The target was a bacterial EthD family reductase, with the sequence: MPKLLVLLLFLSAASLSAQGAPPQGAADQPYTVEYYYKVQWGHQQEFLDLFLKNHFPLLKKIVATGRMLSVKIESPAYHTTEDGRWDYRVTIRFRNSTAATTTNPDEERLIHELWPDQATYKREEQRRFEILLAHWDLPVTDITPK

The starting design was a 74-residue minibinder: MPTLRIETAKPAAFARFLRRLRAFRRARRRSGRRRSPAARRRHRLEVILPDGAVYRRFLDADERRLFLDTMLLI

Here is the predicted structure of the unmutated complex.
């Protein structure tokens, strides 16, 4: 009787210790995603122009709200083999993983404000994706060497 | 248009797209509306999910628009 009660108390204490608060910022830590674009040859500048016209202004608005912490656009300085080629990379630091994986409720309103001519906006956004060969998103984490 | 290859970390968004595509095609068949050869032209989309699963779909322009709208690609 006493020994079984002590064992149950140890199990309860172990359970409470295992239920310790999740790592303090795990859900509220910046969450970085790299977005890669492989563009059809001859259309790289067209893709960038369409991105800067019809998408980047929305990303800037979202950064102003704090849902995104930063947006960076890069191109490779040197060529790679065709199998490894990407033409642009957009790196977004989101406030947290929820911000990266759920719909932004303000997005539709912001899009209509930024692009009142929705017919042109929709046609050009479809064009921006139709000149791609490949597109992929890659969530990344920091590895801090000891 | 060559094959568009999408590797995505959003398997739930892709599952939602597949449901919407089925509904979209069902509604189109019920309407009986004729479409031009250009509007019916399909291009291959290849989607790779994080578990390594590969999906291939042949989509016309309207269906590719539905894909883009559903996937919330950056």
């Amino acid at each position: 009787m006493p020994k079984l009660l002590v064992l149950l108390l140890f199990l309860s204490a172990a359970s409470l210790s295992a239920q310790g608060a999740p790592p303090q910022g795990a859900a509220d830590q910046p969450y970085t995603v790299e977005y890669y674009y492989k563009v059809q040859w001859g259309h790289q500048q067209e893709f960038l122009d369409l991105f800067l016209k019809n998408h980047f202004p929305l990303l800037k608005k979202i950064v102003a709200t704090g849902r995104m912490l930063s947006v960076k656009i890069e191109s490779p300085a040197y060529h790679t083999t065709e199998d490894g080629r990407w033409d642009y990379r957009v790196t977004i630091r989101f406030r947290n993983s929820t911000a990266a994986t759920t719909t932004n409720p303000d997005e539709e309103r912001l899009i209509h404000e930024l692009w009142p001519d929705q017919a042109t906006y929709k046609r050009e956004e479809q064009r921006r994706f139709e000149i791609l060969l490949a597109h992929w998103d890659l969530p990344v984490t920091d590895i801090t060497p000891k | 248009m060559p094959t568009l290859r999408i590797e995505t970390a959003k398997p739930a968004a892709f599952a939602r797209f597949l449901r919407r595509l089925r509904a979209f095609r069902r509604a189109r068949r019920r309407s009986g509306r004729r479409r031009s050869p250009a509007a019916r032209r399909r291009h291959r989309l290849e989607v790779i999910l994080p578990d390594g699963a590969v999906y291939r779909r042949f989509l016309d322009a309207d269906e590719r628009r539905l894909f883009l709208d559903t996937m919330l690609l950056i």

Every structure and outcome below reflects a prediction model's view of the interface, not a laboratory measurement.

In round 1, the binder swap I74→P gave a predicted affinity about level with the start. In the binder's C-terminal loop, I74 had rested against target Y35 and I92, with a backbone hydrogen bond to target Y37. Proline kept the Y35 contact and the hydrogen bond but lost I92, and the binder shifted on the target. The starting design remained the incumbent, the top-ranked design on which each new variant was built.

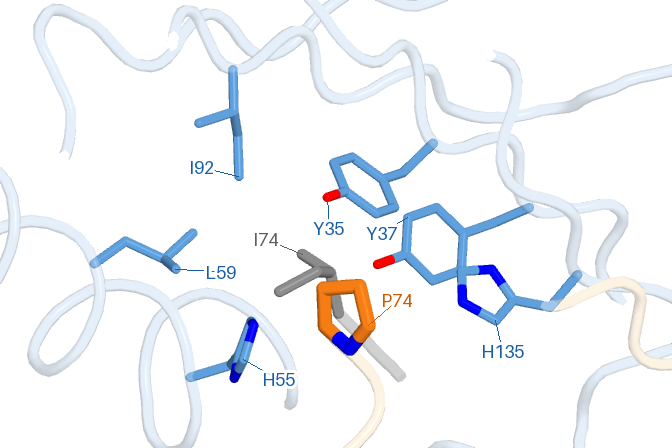
Binder swap I74→P beside target Y35, Y37, L59 and I92, with the old side chain in gray, the new one in orange and target residues in blue. In every panel, a dashed line is a polar contact in that particular model; the text counts only contacts that most of the models share.

For E7→Y in round 2, the model indicated impaired binding. E7, in the binder's first strand, had formed backbone hydrogen bonds with target H135 and D137 and lain against W136. With tyrosine, the binder could not be placed reliably. Tyrosine can make the same backbone bonds, so its bulk or the lost charge may have been responsible.

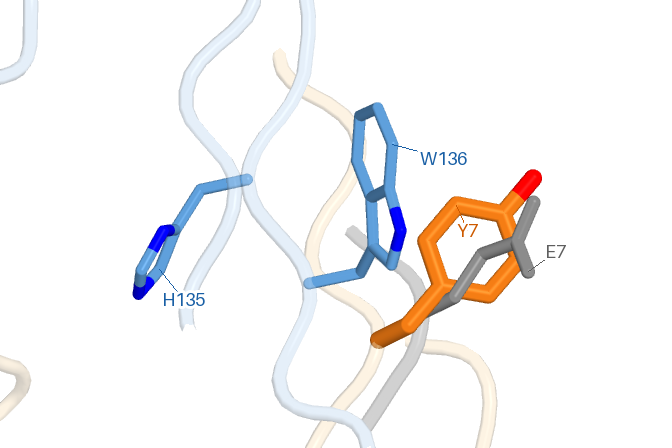
Binder swap E7→Y with target H135 and W136.

In round 3, the interface with L72→R was predicted to be better than the incumbent's. L72, in the C-terminal loop, had only grazed target T103. Arginine formed a salt bridge with E107 on a target helix, and the binder settled into a different position. A little-used hydrophobic side chain had apparently given way to one that complemented an acidic surface. R72 was carried forward.

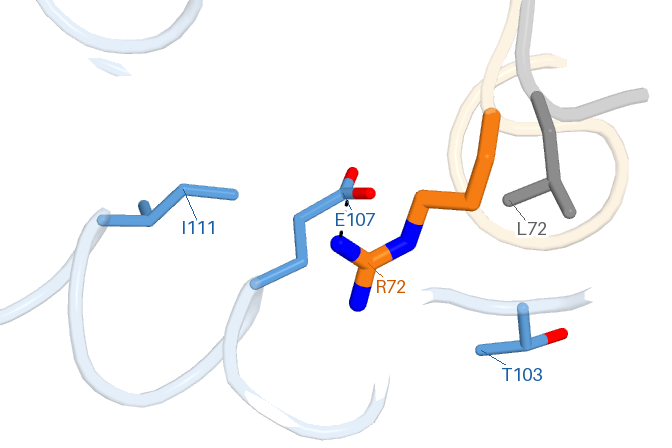
Binder swap L72→R with target T103, E107 and I111.

The round 4 mutant, I6→S, had greatly diminished predicted binding. I6, in the first strand, had packed against target H135, and the serine variant yielded no dependable model of the complex. A small polar side chain probably could not replace the nonpolar surface that isoleucine offered the histidine.

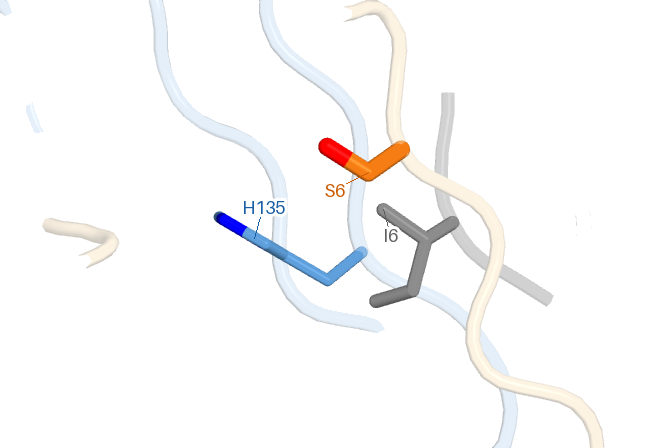
Binder swap I6→S with target H135.

Giving the binder I6→H in round 5 led to a large predicted loss of binding. Again no trustworthy arrangement replaced the one in which I6 met target H135. Since histidine is much larger than serine, the two results suggested that size alone was insufficient, and that isoleucine's hydrophobic, strand-favoring character mattered.

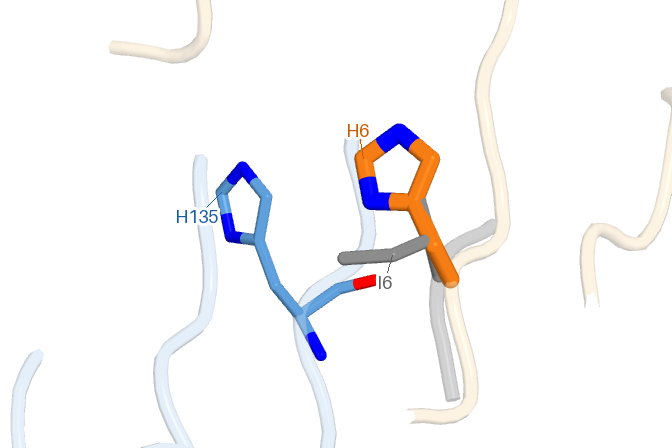
Binder swap I6→H with target H135.

Round 6 combined L4→F and I74→V, and predicted affinity fell sharply. L4, in the first strand, had touched target L132, while binder I74 had engaged target Y35, Y37 and I92. The variant had no reliable placement. Phenylalanine may have crowded the strand interface, or valine may have left the terminal site underfilled, but the effects could not be separated.

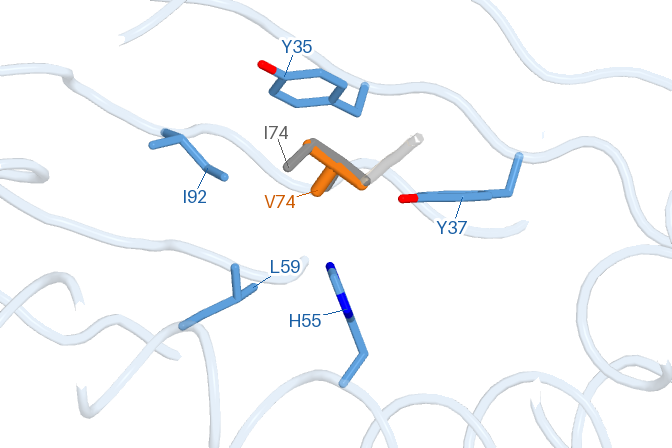
Binder swap I74→V with target Y35, Y37, H55, L59 and I92.

For A61→E with L73→V in round 7, the model indicated severely impaired binding. The backbone of A61, in the binder's second helix, had hydrogen-bonded to target Q126, and binder L73 had nestled against target F129 and H135. No convincing complex was obtained. Either the added charge on the helix or the shorter hydrophobic side chain in the loop could have contributed.

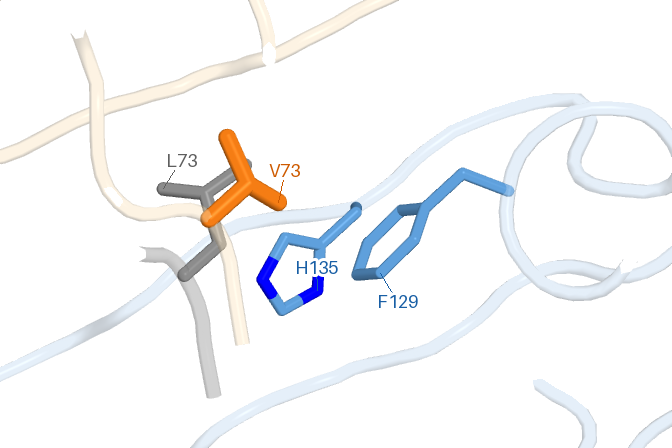
Binder swap L73→V with target F129 and H135.

In round 8, the interface with L4→V was predicted to be roughly equal to the incumbent's. Valine kept leucine's contact with target L132 and added F129. Elsewhere, binder F67, L68 and R72 gained packing against target F129, E125 and E107, respectively, while binder M1 lost target E130 and binder P2 lost target Q40 and L133. These changes may have offset one another, and the swap was not retained.

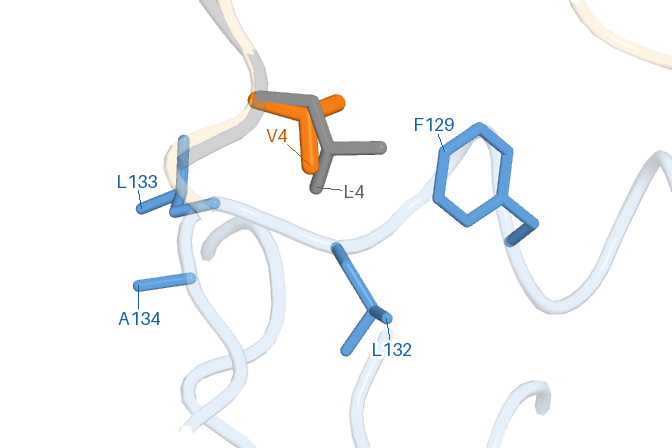
Binder swap L4→V with target F129, L132, L133 and A134.

The round 9 mutant, D51→M, showed much weaker computed binding. D51 sat in a binder loop without any persistent target contact, yet the methionine variant could not be positioned with confidence. The contacts did not explain this. Aspartate often stabilizes turns, so an effect on the binder's own fold was one possibility.

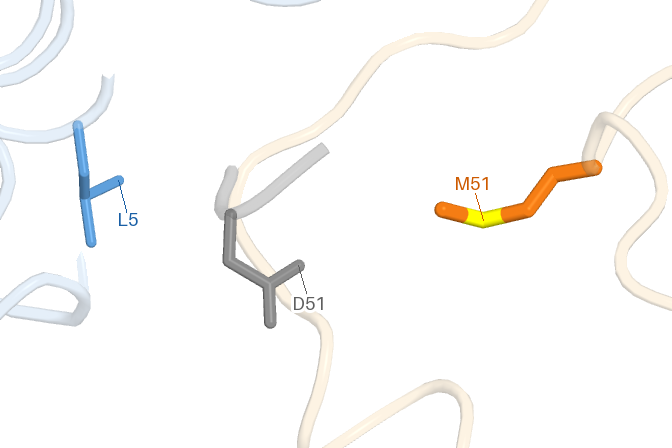
Binder swap D51→M with target L5, the variant superimposed on the earlier design's pose.

Introducing R64→F in round 10 produced a large predicted improvement in binding. R64, in the second helix, had formed a salt bridge with target E130 in the starting design, but in the incumbent it only brushed target Q126 and E130. Phenylalanine packed against both and against target F129, and binder H43 also came into contact with E130. This face of the target helix seemed to suit an aromatic ring better than a flexible, charged side chain. The design with F64 and R72 became the incumbent.

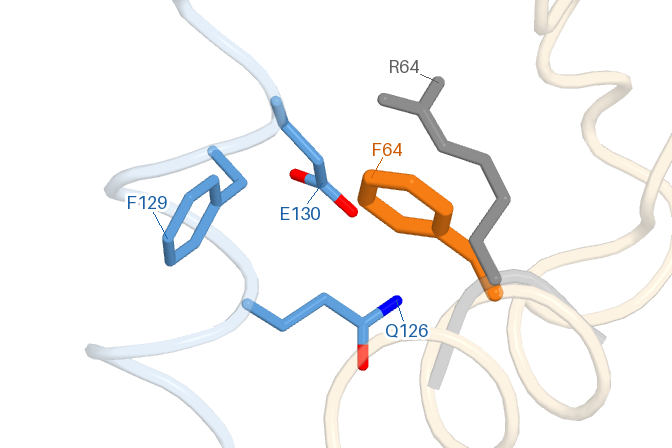
Binder swap R64→F with target Q126, F129 and E130.

Round 11 paired L4→A with L68→D and gave a steep drop in predicted affinity. Binder L4 had lain along target L132, L133 and A134, and L68, in the second helix, had covered target Q126 and F129. The model found no dependable binding arrangement. Both swaps removed hydrophobic surface, and aspartate may also have been costly to bury, but neither could be singled out.

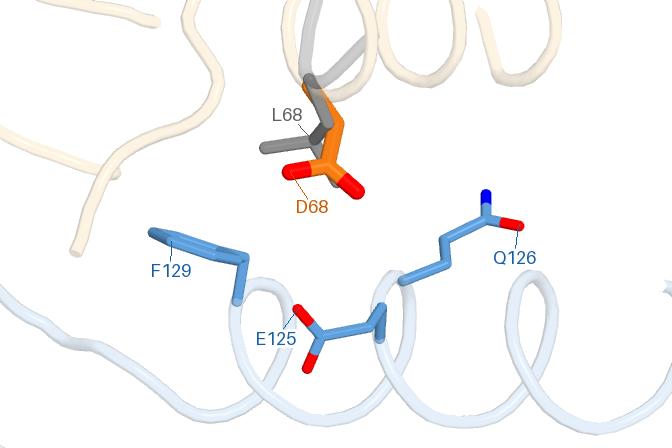
Binder swap L68→D with target E125, Q126 and F129.

For R57→F in round 12, the model indicated essentially unaltered binding. Neither side chain at this position in the binder's third strand made lasting contact with the target. The exchange that had helped at position 64 presumably did little here because the ring had no target surface to meet. The incumbent kept R57.

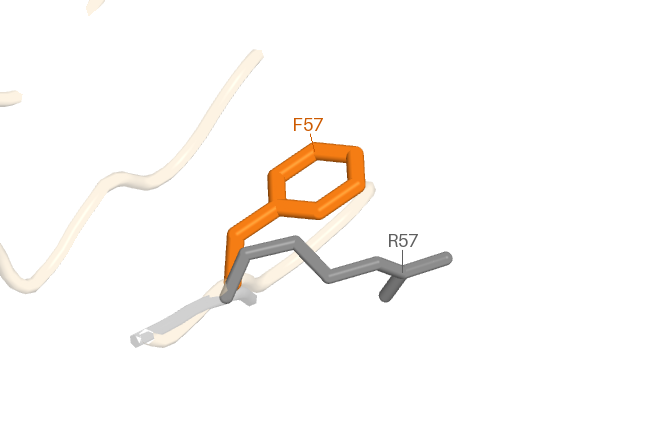
Binder swap R57→F, with no target residue near enough to be drawn.

In round 13, the interface with E7→H and F64→D was predicted to be far worse than the incumbent's. H7 preserved the backbone bonds to target H135 and D137 and the contact with W136. D64 gave up the ring's packing and placed a negative charge near target E130. Binder H43 also lost target E130 and binder L73 lost target H135, although binder R72 gained packing against target E107. The contacts pointed toward position 64, but neither swap was tested alone.

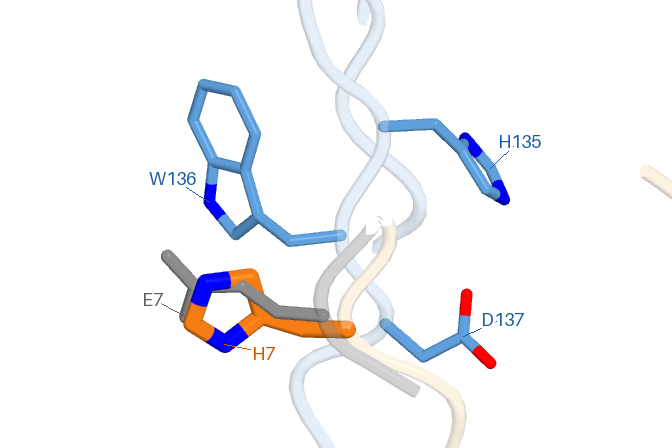
Binder swap E7→H with target H135, W136 and D137.

The round 14 mutant, L68→G, had strongly diminished predicted binding. Leucine had pressed against target Q126 and F129, whereas glycine scarcely reached F129. The losses spread, as binder F64 parted from target Q126 and binder I74 from target I92. The leucine side chain appeared to help seat the second helix, and glycine's flexibility may have loosened that helix further.

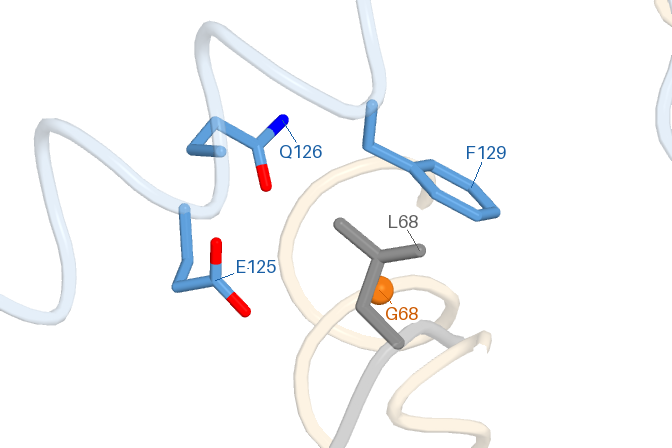
Binder swap L68→G with target E125, Q126 and F129.

Giving the binder L68→N and R72→E in round 15 led to a large predicted loss of binding. N68 still touched target F129 but no longer Q126. R72 had formed salt bridges with target E107 and E108, whereas E72 packed against and hydrogen-bonded to target T103. Both the polar replacement on the helix and the charge reversal near an acidic patch were plausible causes.

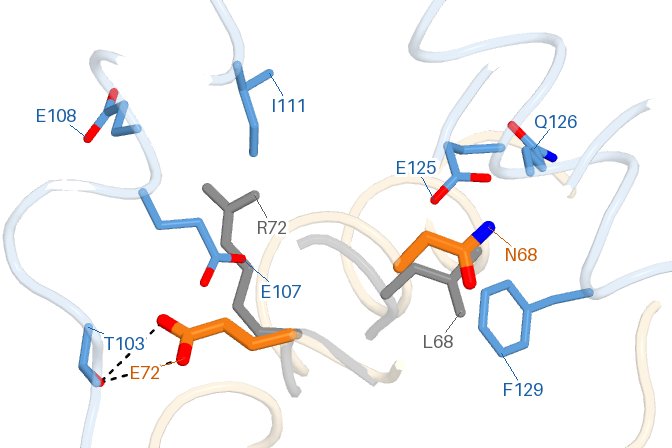
Binder swaps L68→N and R72→E with target T103, E107, E108, Q126 and F129.

Round 16 combined R5→L and L73→D, and predicted affinity fell heavily. In the first strand, binder L5 retained arginine's backbone bonds to target L133 and H135 and its contact with A134. In the loop, D73 lost leucine's packing against target F129 and H135 and lay close to the similarly charged target E107. Position 73 seemed the likelier cause, though a cost from losing R5 could not be excluded.

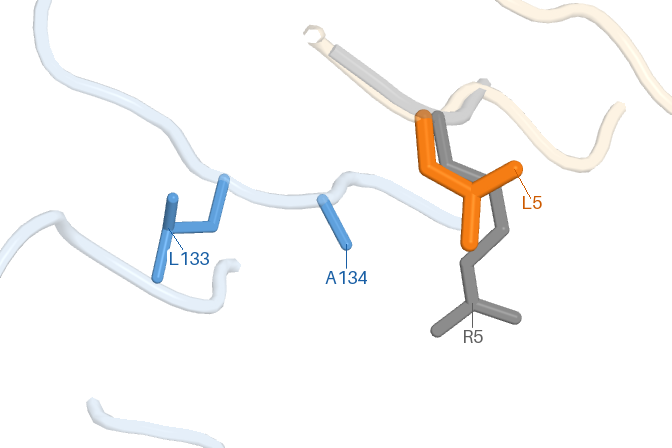
Binder swap R5→L with target L133 and A134.

Round 17 repeated I6→S, now on the incumbent carrying F64, and the model indicated greatly impaired binding. This time a complex was obtained, with the binder displaced. Serine lost the contact with target H135 and only skimmed target T101, while binder P2 separated from target L133. The improved helix contact evidently did not make the isoleucine dispensable.

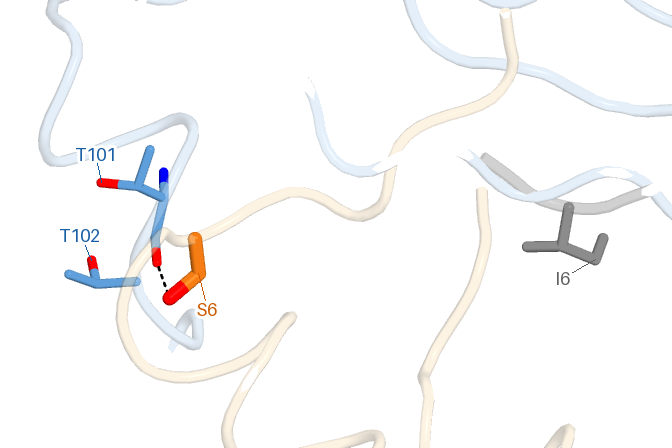
Binder swap I6→S with target T101 and T102, the old binder superimposed on the new pose.

In round 18, the interface with H43→Q was predicted to be about as good as the incumbent's. H43, in the binder's second strand, had leaned on target E130, which glutamine hardly reached. That contact therefore seemed to contribute little, and the incumbent was unchanged.

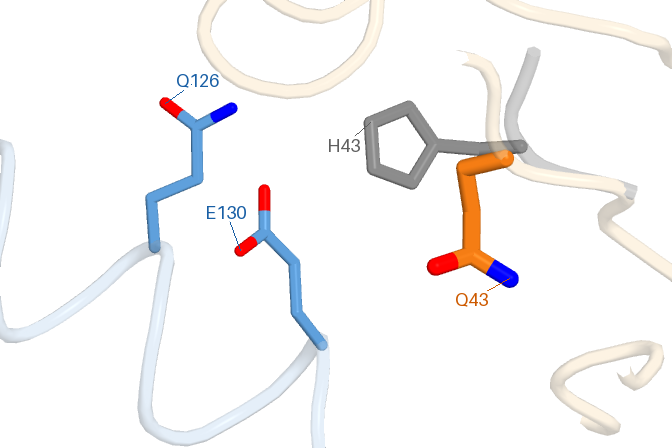
Binder swap H43→Q with target Q126 and E130.

The round 19 mutant, carrying H43→Q and R65→Q, had enhanced predicted binding. Q43 again made only marginal contact with target E130. In the second helix, Q65 kept arginine's hydrogen bond to target Q126 and added packing against target K122. Binder L4 gained target F129, while binder F64 lost target E130. Because H43→Q alone had been neutral, the gain pointed to R65→Q, at least alongside Q43. Removing a positive charge near the lysine may have allowed a closer fit. Both swaps were carried forward.

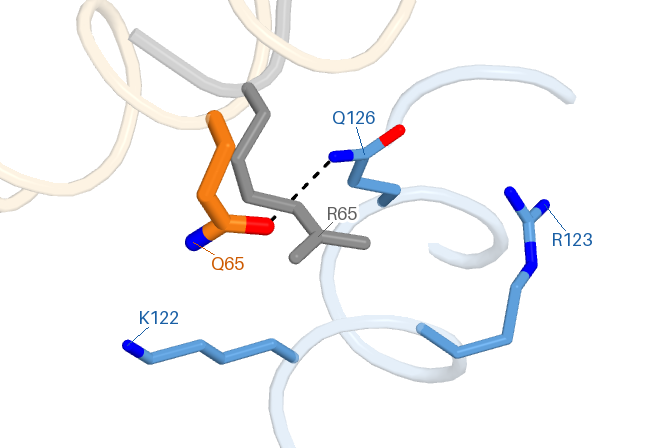
Binder swap R65→Q with target K122, R123 and Q126.

The round 19 variant ranked highest in the series, with predicted binding far better than that of the start. It carried H43→Q, R64→F, R65→Q and L72→R, and its interface was modelled with confidence.

Its sequence was: MPTLRIETAKPAAFARFLRRLRAFRRARRRSGRRRSPAARRRQRLEVILPDGAVYRRFLDADEFQLFLDTMRLI

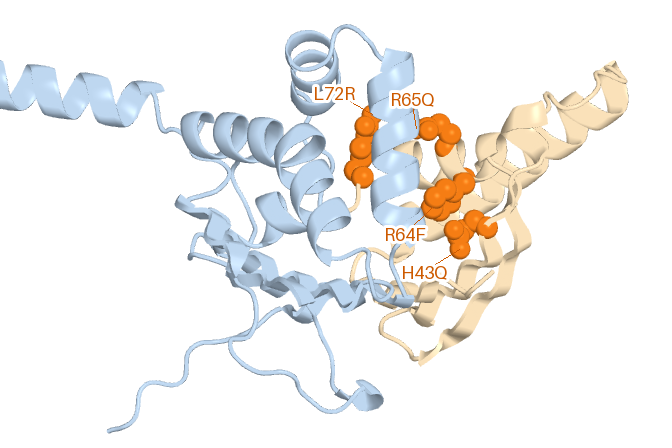
The whole final complex, with the target in pale blue, the binder in pale orange and the side chains that differ from the start as orange spheres.

Overall, the predictions favored a binder that engaged this target through a strand, a helix and a terminal loop. In the strand, binder R5 and E7 paired through the backbone with target L133, H135 and D137, and binder A9 extended the contact to target D137 and P139. Side chains still mattered there. Isoleucine at position 6 was strongly preferred to serine or histidine, position 4 accepted leucine or valine, and tyrosine at position 7 was unfavorable.

On the helix, the predictions favored hydrophobic cover for target Q126 and F129, supplied by an aromatic ring at binder position 64 and leucine at 68, together with a neutral hydrogen-bonding side chain at 65 near target K122. In the loop, they favored a positive charge at 72 facing target E107 and E108, leucine at 73 against target F129 and H135, and isoleucine or proline at 74 against target Y35.

The predictions argued against glycine at binder position 68 and against methionine in place of D51, despite that residue's lack of steady target contact. Every variant with an acidic side chain at 61, 64, 68, 72 or 73 also ranked far lower. Each of those carried a second swap, but the pattern was consistent with keeping negative charge away from the target's glutamate-rich helices.